Side-chain substitutions in a nanobody against a CdiI immunity protein

The target is a CdiI immunity protein domain-containing protein: MANAFVFGKDNVTGFGSTFIDVLADYWRPYIQQVGVDEKVYIFYDMFFGYIDFSELTQKQYMQCYKQLEKAIEVDLDKIENFYNHYPKELVYKAWFDEIKPAMQESPLYQS

We start from this nanobody, numbered sequentially rather than by an antibody scheme: EVQLLESGGGLVQPGGSLRLSCAASGFTSDTYMDSWVRQAPGKGPEWVSAIFWKFGFLDYADSVKGRFTISRDNSKNTLYLQMNSLRAEDTAVYYCAKFESSDSSYNEYRGQGTLVTVSS

Folding the sequences together gives this model.
Amino acid sequence: MANAFVFGKDNVTGFGSTFIDVLADYWRPYIQQVGVDEKVYIFYDMFFGYIDFSELTQKQYMQCYKQLEKAIEVDLDKIENFYNHYPKELVYKAWFDEIKPAMQESPLYQS
Amino acid sequence: EVQLLESGGGLVQPGGSLRLSCAASGFTSDTYMDSWVRQAPGKGPEWVSAIFWKFGFLDYADSVKGRFTISRDNSKNTLYLQMNSLRAEDTAVYYCAKFESSDSSYNEYRGQGTLVTVSS
Repeated sequence: MANAFVFGKDNVTGFGSTFIDVLADYWRPYIQQVGVDEKVYIFYDMFFGYIDFSELTQKQYMQCYKQLEKAIEVDLDKIENFYNHYPKELVYKAWFDEIKPAMQESPLYQS
Repeated sequence: EVQLLESGGGLVQPGGSLRLSCAASGFTSDTYMDSWVRQAPGKGPEWVSAIFWKFGFLDYADSVKGRFTISRDNSKNTLYLQMNSLRAEDTAVYYCAKFESSDSSYNEYRGQGTLVTVSS
């Protein structure tokens, strides 16, 4: 089963299931503030393994991008016991090396 | 108005084959994802296979890879699941599920299911 974040047809980033589960749980309240958590998470919640942003409107996508950027680049450092000391370095590396670039390359991204 | 009708289930011996069909009607637009989901007695639903039409992508649960094949005939608006090398653990009610994108969610459509029993 592939476990991935989906940002568009050619903008998919795959990760191990433990990593996906940690980020899925961490990001869900942030996506909830945009009001699209049901849509983004439905296939993950069905155990399909995808957290899928690709069917959002451009406005919704950019709101989610800003929320995820805040979650990683502003808030993560402030959390003392991140998921029982799950390595924050893995999250930062995946975000800057893979996830953020994939989100920015999506047709839904508006700079 | 939207209807999904599964068929092709039945009793089969281990190692046997079945082909499930899901006839769809009443949809006004393309669905984002079409899938097969199964539910064994006393257990939660388990995803089996999916087609993501926008991506041209097929996926399968590890438990069925190499044995099951999902396909669709667009002219008949029918989704198929070819099941080969069936095992006792494949016994379940099989549902087709279609996901139509809406503004903040999906409209999920699911049929009543078709029973597959794999037994000696």

Every structure and every change in binding we discuss is a computer prediction, with nothing measured at the bench.

We begin with two substitutions in the binder's CDR2, F55I and F57R, and the predicted effect is positive. F55 rests against the target's V6 and K9, whereas isoleucine reaches V6, V12 and Y50. Arginine at 57 lies against the target's Y50, as phenylalanine does, and the binder's D59 gains contact with the target's F48. A branched aliphatic side chain may suit this valine-lined patch, but we cannot divide the credit between the substitutions. Both go into the baseline, our best design so far.

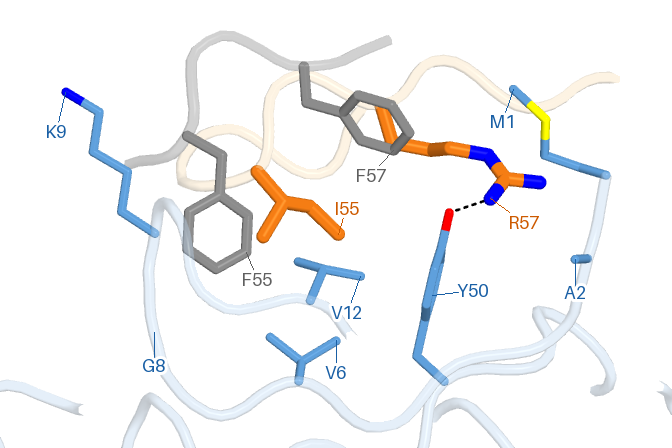
F55I and F57R near the target's V6, K9, V12 and Y50, with old side chains gray, new ones orange and target residues blue. Throughout, dashed lines are the polar contacts of just the one model drawn; the text follows the consensus of the predictions, so the two can differ.

The next step pairs Y32G in CDR1 with R57K, and it scores far below the baseline. The binder's Y32 presses against the target's F43, D52 and E55 and hydrogen bonds to D52 and S54. Glycine offers only a backbone hydrogen bond to E55. The new lysine hydrogen bonds to the target's Y50, so the missing tyrosine is the likelier culprit, although this pair alone cannot establish that.

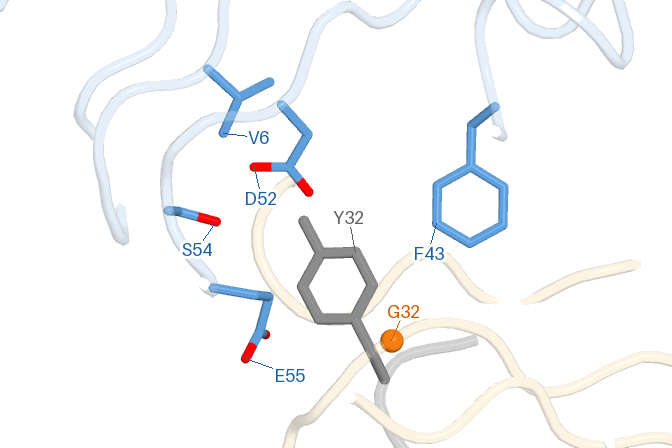
Y32G beside the target's F43, D52, S54 and E55.

In CDR3 we try S101Y, and predicted affinity is much lower. The serine sits against the target's E55 and hydrogen bonds to both K39 and E55. With tyrosine, the nanobody cannot be placed reliably on the target. Perhaps the ring is too large for this polar site.

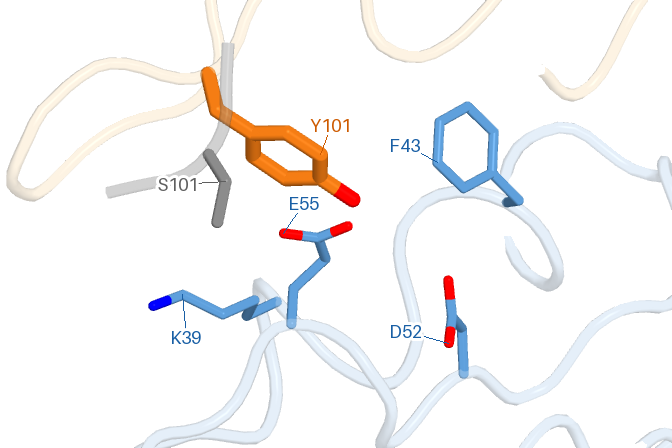
S101Y with the target's K39, F43, D52 and E55.

Now take R57K alone, which scores about level with the baseline. Both long, positively charged side chains lie against the target's Y50, and we keep arginine. This also helps us read the earlier pair: since lysine is tolerated, Y32G probably accounts for that loss.

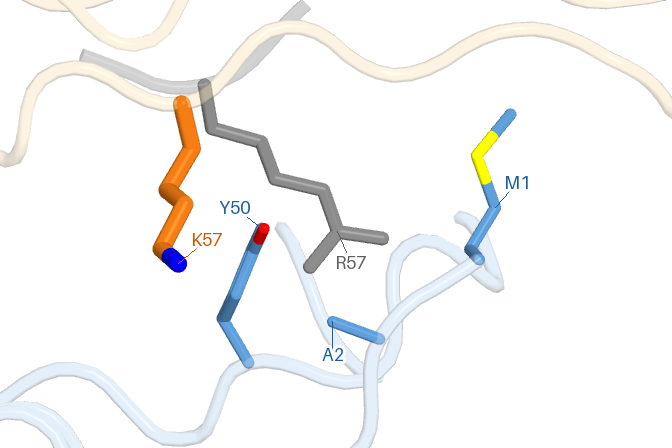
R57K next to the target's M1, A2 and Y50.

Back in CDR3, S101K has a strongly negative predicted effect. We have no trustworthy model of this complex, so we cannot see what replaces the serine's hydrogen bonds to the target's K39 and E55. Lysine could in principle pair with the glutamate, but its length, or its like charge near K39, may get in the way.

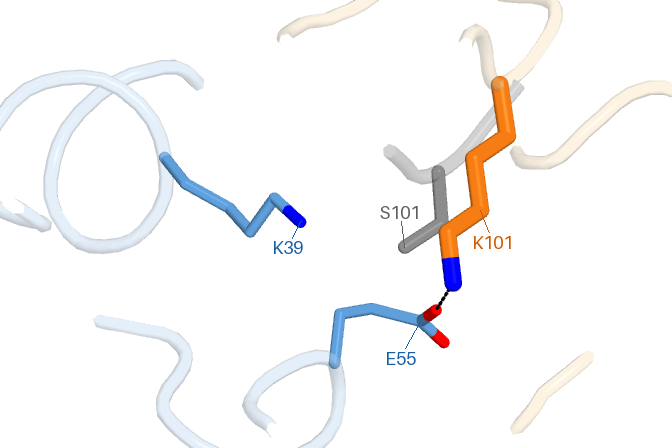
S101K alongside the target's K39 and E55.

Combining Y32N in CDR1 with F52M in CDR2 gives much lower predicted affinity. Asparagine touches and hydrogen bonds to the target's E55, but gives up the tyrosine's contacts with F43, D52 and S54. The binder's F52 meets three target rings, F43, F48 and Y50, of which methionine retains only Y50. The binder's S101 also loses its hydrogen bond to E55. Each substitution removes an aromatic ring, and either could be responsible.

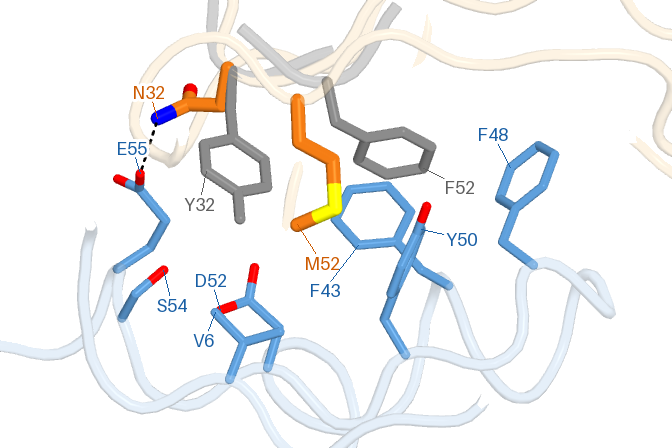
Y32N and F52M among the target's F43, F48, Y50, D52 and E55.

With S102N in CDR3, predicted affinity is essentially unchanged. Both residues hydrogen bond to the target's K39 through the backbone, which plausibly explains why exchanging one small polar side chain for another matters so little. Serine stays.

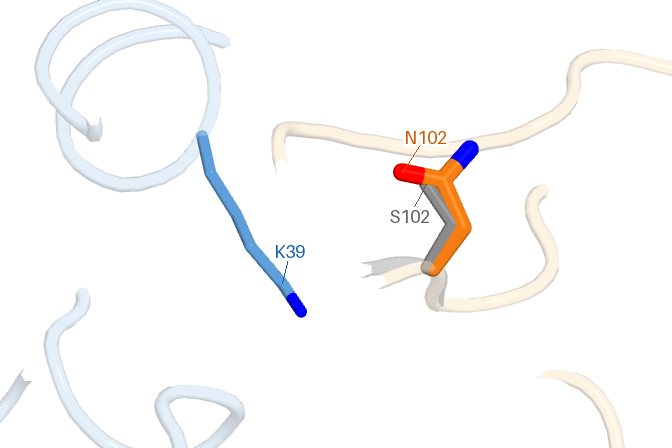
S102N near the target's K39.

Further along CDR3, Y106H scores far below the baseline. The tyrosine spans the target's K39, I42, F43 and E55, covering hydrophobic and charged residues together. The histidine variant has no dependable binding orientation, so we can only infer that a smaller, more polar ring covers that surface poorly.

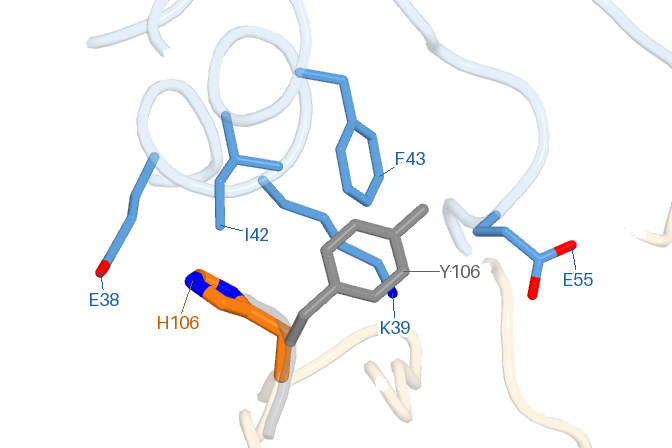
Y106H, laid onto the earlier design's pose, with the target's K39, I42, F43 and E55.

What about removing a side chain, with S101G? The predicted effect is strongly negative. Glycine makes no consistent contact, so the hydrogen bonds to the target's K39 and E55 disappear. The changes spread, too: the binder's Y32 loses its packing against the target's D52 and its hydrogen bond to S54, and the binder's D59 leaves the target's F48. Bulk alone therefore cannot explain position 101. It seems to need both small size and a hydrogen-bonding group.

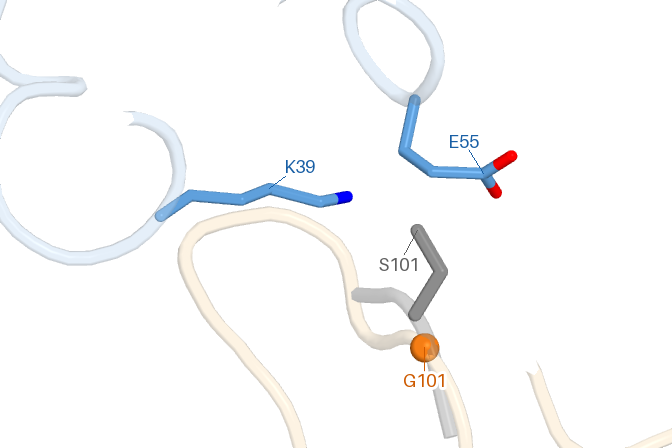
S101G beside the target's K39 and E55.

This step restores phenylalanine in CDR2 with I55F and adds S104D in CDR3. Predicted affinity is lower. Phenylalanine keeps the target's V6 and Y50 but misses V12, and the binder's R57 no longer rests on Y50. Position 104 only grazes the target around G35, K39 and Q60, as either serine or aspartate. That fits a preference for isoleucine at 55, although the added negative charge could also contribute.

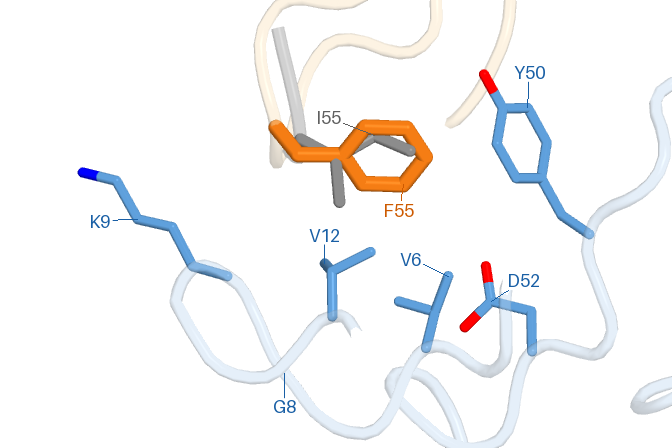
I55F with the target's V6, K9, V12 and Y50.

At the end of CDR2 we try D59H, and it scores above the baseline. The aspartate hydrogen bonds to the target's Y50 in the starting design, but in the current baseline it only touches F48. Histidine lies against both F48 and Y50 and hydrogen bonds to Y50. A ring with polar nitrogens seems well suited to these aromatic neighbors, one of which carries a hydroxyl. D59H joins F55I and F57R in the baseline.

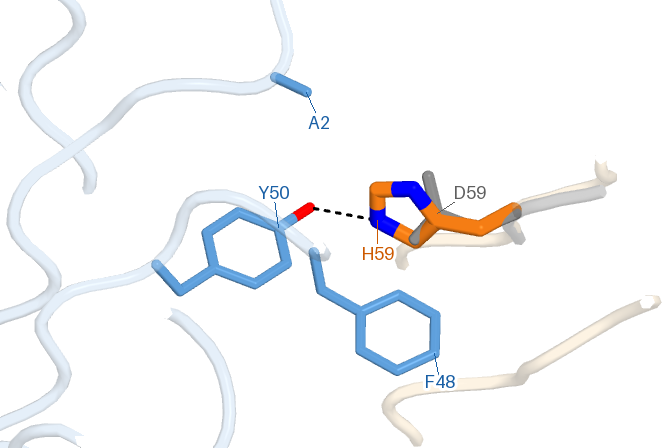
D59H next to the target's A2, F48 and Y50.

On that background, F52Y in CDR2 together with S102R in CDR3 has a strongly negative predicted effect. In the baseline, the binder's F52 sits among the target's F43, F48 and Y50, while S102 makes its backbone hydrogen bond to the target's K39. The variant's placement is too uncertain to read contacts from. A hydroxyl in the aromatic cluster could be costly, and so could an arginine near that lysine.

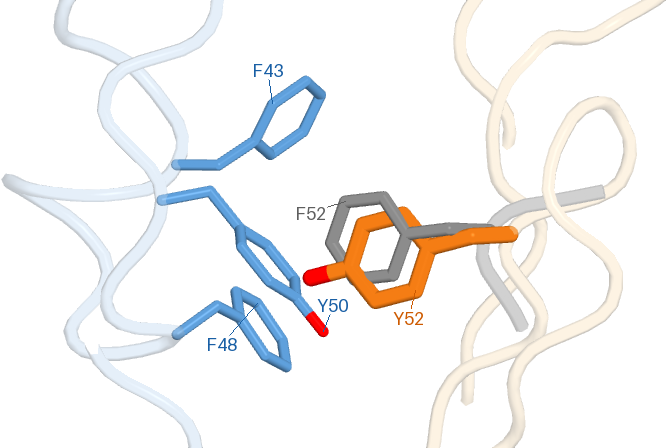
F52Y, laid onto the earlier design's pose, with the target's F43, F48 and Y50.

Next come M33L in CDR1 and S105T in CDR3, and predicted affinity is far lower. The methionine contacts the target's F43 and F48, and the serine contacts its E38. Both replacements introduce branching, which might be hard to accommodate, but no reliable complex emerges and the contacts leave the result unexplained.

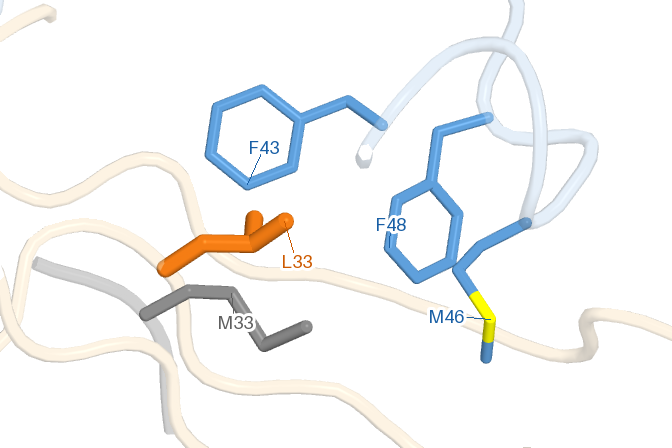
M33L near the target's F43, M46 and F48.

The CDR3 substitution F99R scores far below the baseline. Phenylalanine covers a hydrophobic patch formed by the target's helical residues I42, F43 and M46. With arginine, the prediction settles on no convincing arrangement. Putting a charge against those nonpolar side chains is a likely reason.

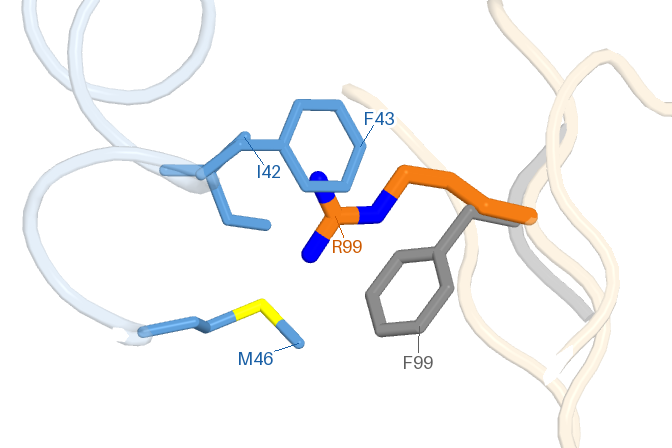
F99R, laid onto the earlier design's pose, with the target's I42, F43 and M46.

For K54P in CDR2, the predicted effect is large and negative. The lysine forms a salt bridge with the target's E55, hydrogen bonds to the backbone of its S54, and lies against its K9. Proline can make neither polar interaction and merely brushes K9. The binder's Y32 also loses its packing against the target's D52 and its hydrogen bond to S54, suggesting that these neighboring interactions support one another.

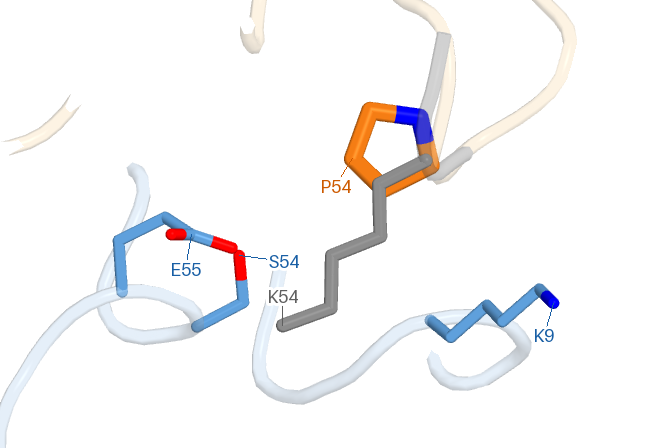
K54P alongside the target's K9, S54 and E55.

When we combine F52K in CDR2 with D103Q in CDR3, predicted affinity is much lower. There is no credible bound structure to inspect. The binder's D103 reaches the target's Q60 through a backbone hydrogen bond, which glutamine could in principle preserve. Lysine in place of a ring among the target's F43, F48 and Y50 looks more disruptive, but this step does not separate the two.

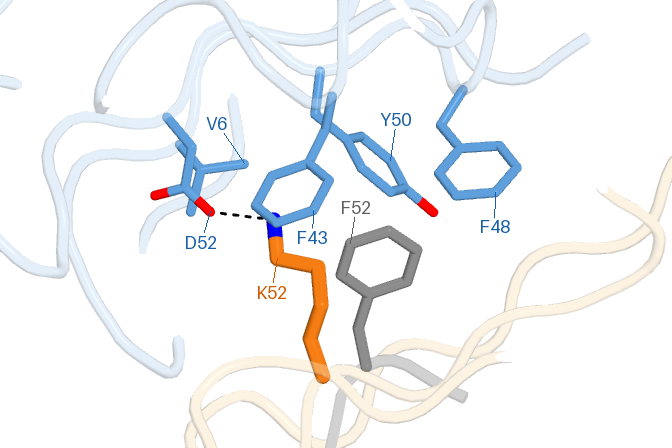
F52K among the target's F43, F48, Y50 and D52.

At the same CDR2 position, F52W leaves predicted affinity about where it is. Tryptophan keeps all three aromatic partners on the target, F43, F48 and Y50. Around it, however, the binder's K54 loses its hydrogen bond to the target's S54 backbone, and the target's Y50 loses both its packing with I55 and its hydrogen bond with H59. The larger ring appears to fit at some expense to its neighbors, and we retain phenylalanine.

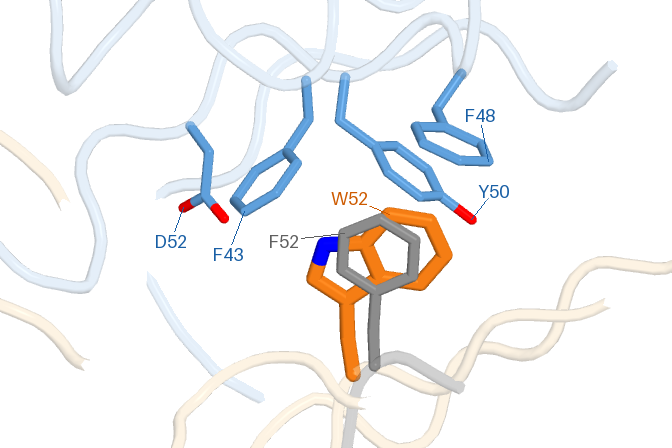
F52W with the target's F43, F48 and Y50.

Returning to CDR1, Y32L scores far below the baseline. Leucine touches only the target's E55, losing the tyrosine's packing with F43 and D52 and its hydrogen bonds to D52 and S54. The nanobody shifts, and its R57 and S101 lose their packing against the target's Y50 and E55, respectively. Hydrophobic bulk alone seems unable to replace a ring tipped with a hydroxyl.

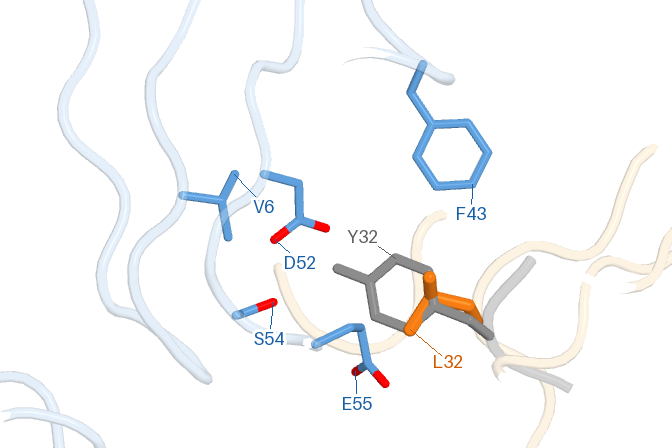
Y32L beside the target's F43, D52, S54 and E55.

The best design overall carries F55I, F57R and D59H. Its predicted affinity is much higher than that of the starting nanobody, and its interface is modelled with confidence.

Here is its sequence: EVQLLESGGGLVQPGGSLRLSCAASGFTSDTYMDSWVRQAPGKGPEWVSAIFWKIGRLHYADSVKGRFTISRDNSKNTLYLQMNSLRAEDTAVYYCAKFESSDSSYNEYRGQGTLVTVSS

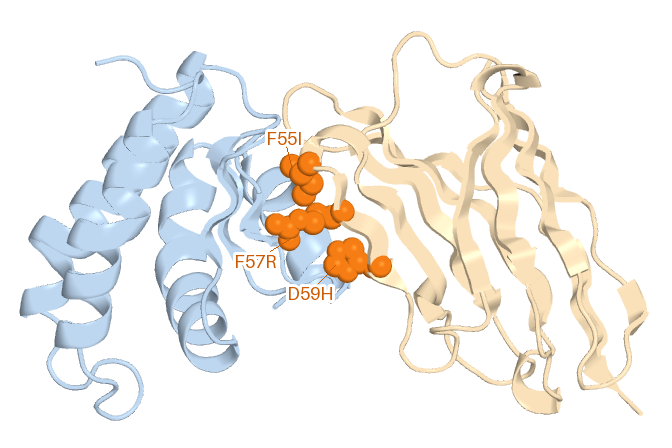
The whole final complex, with the target pale blue, the binder pale orange and the side chains changed by F55I, F57R and D59H as orange spheres.

So what does this target want from a binder? First, the predictions favor aromatic and hydrophobic side chains over its I42, F43, M46, F48 and Y50. The binder supplies M33, F52, F99 and Y106, with further contacts from W47 and A50, which we have not varied. Tryptophan is tolerated at 52. Toward the target's V6 and Y50, the favored binder combination is a branched isoleucine at 55, a long arginine or lysine at 57, and a histidine at 59 that can both pack and hydrogen bond.

Second, the predictions favor closely matched polar partners for the target's K39, D52, S54 and E55. On the binder, that means tyrosine at 32 for its ring and hydroxyl, lysine at 54 for the salt bridge, and a small, hydrogen-bonding serine at 101. Position 102, which acts through the backbone, accepts serine or asparagine.

The predictions argue against stripping the ring from binder position 32, putting proline at 54 or arginine at 99, shrinking Y106 to histidine, and either removing the side chain at 101 or making it bulky. Methionine, lysine or tyrosine at 52, and leucine at 33, also call for caution, although we see each of those only alongside a second substitution.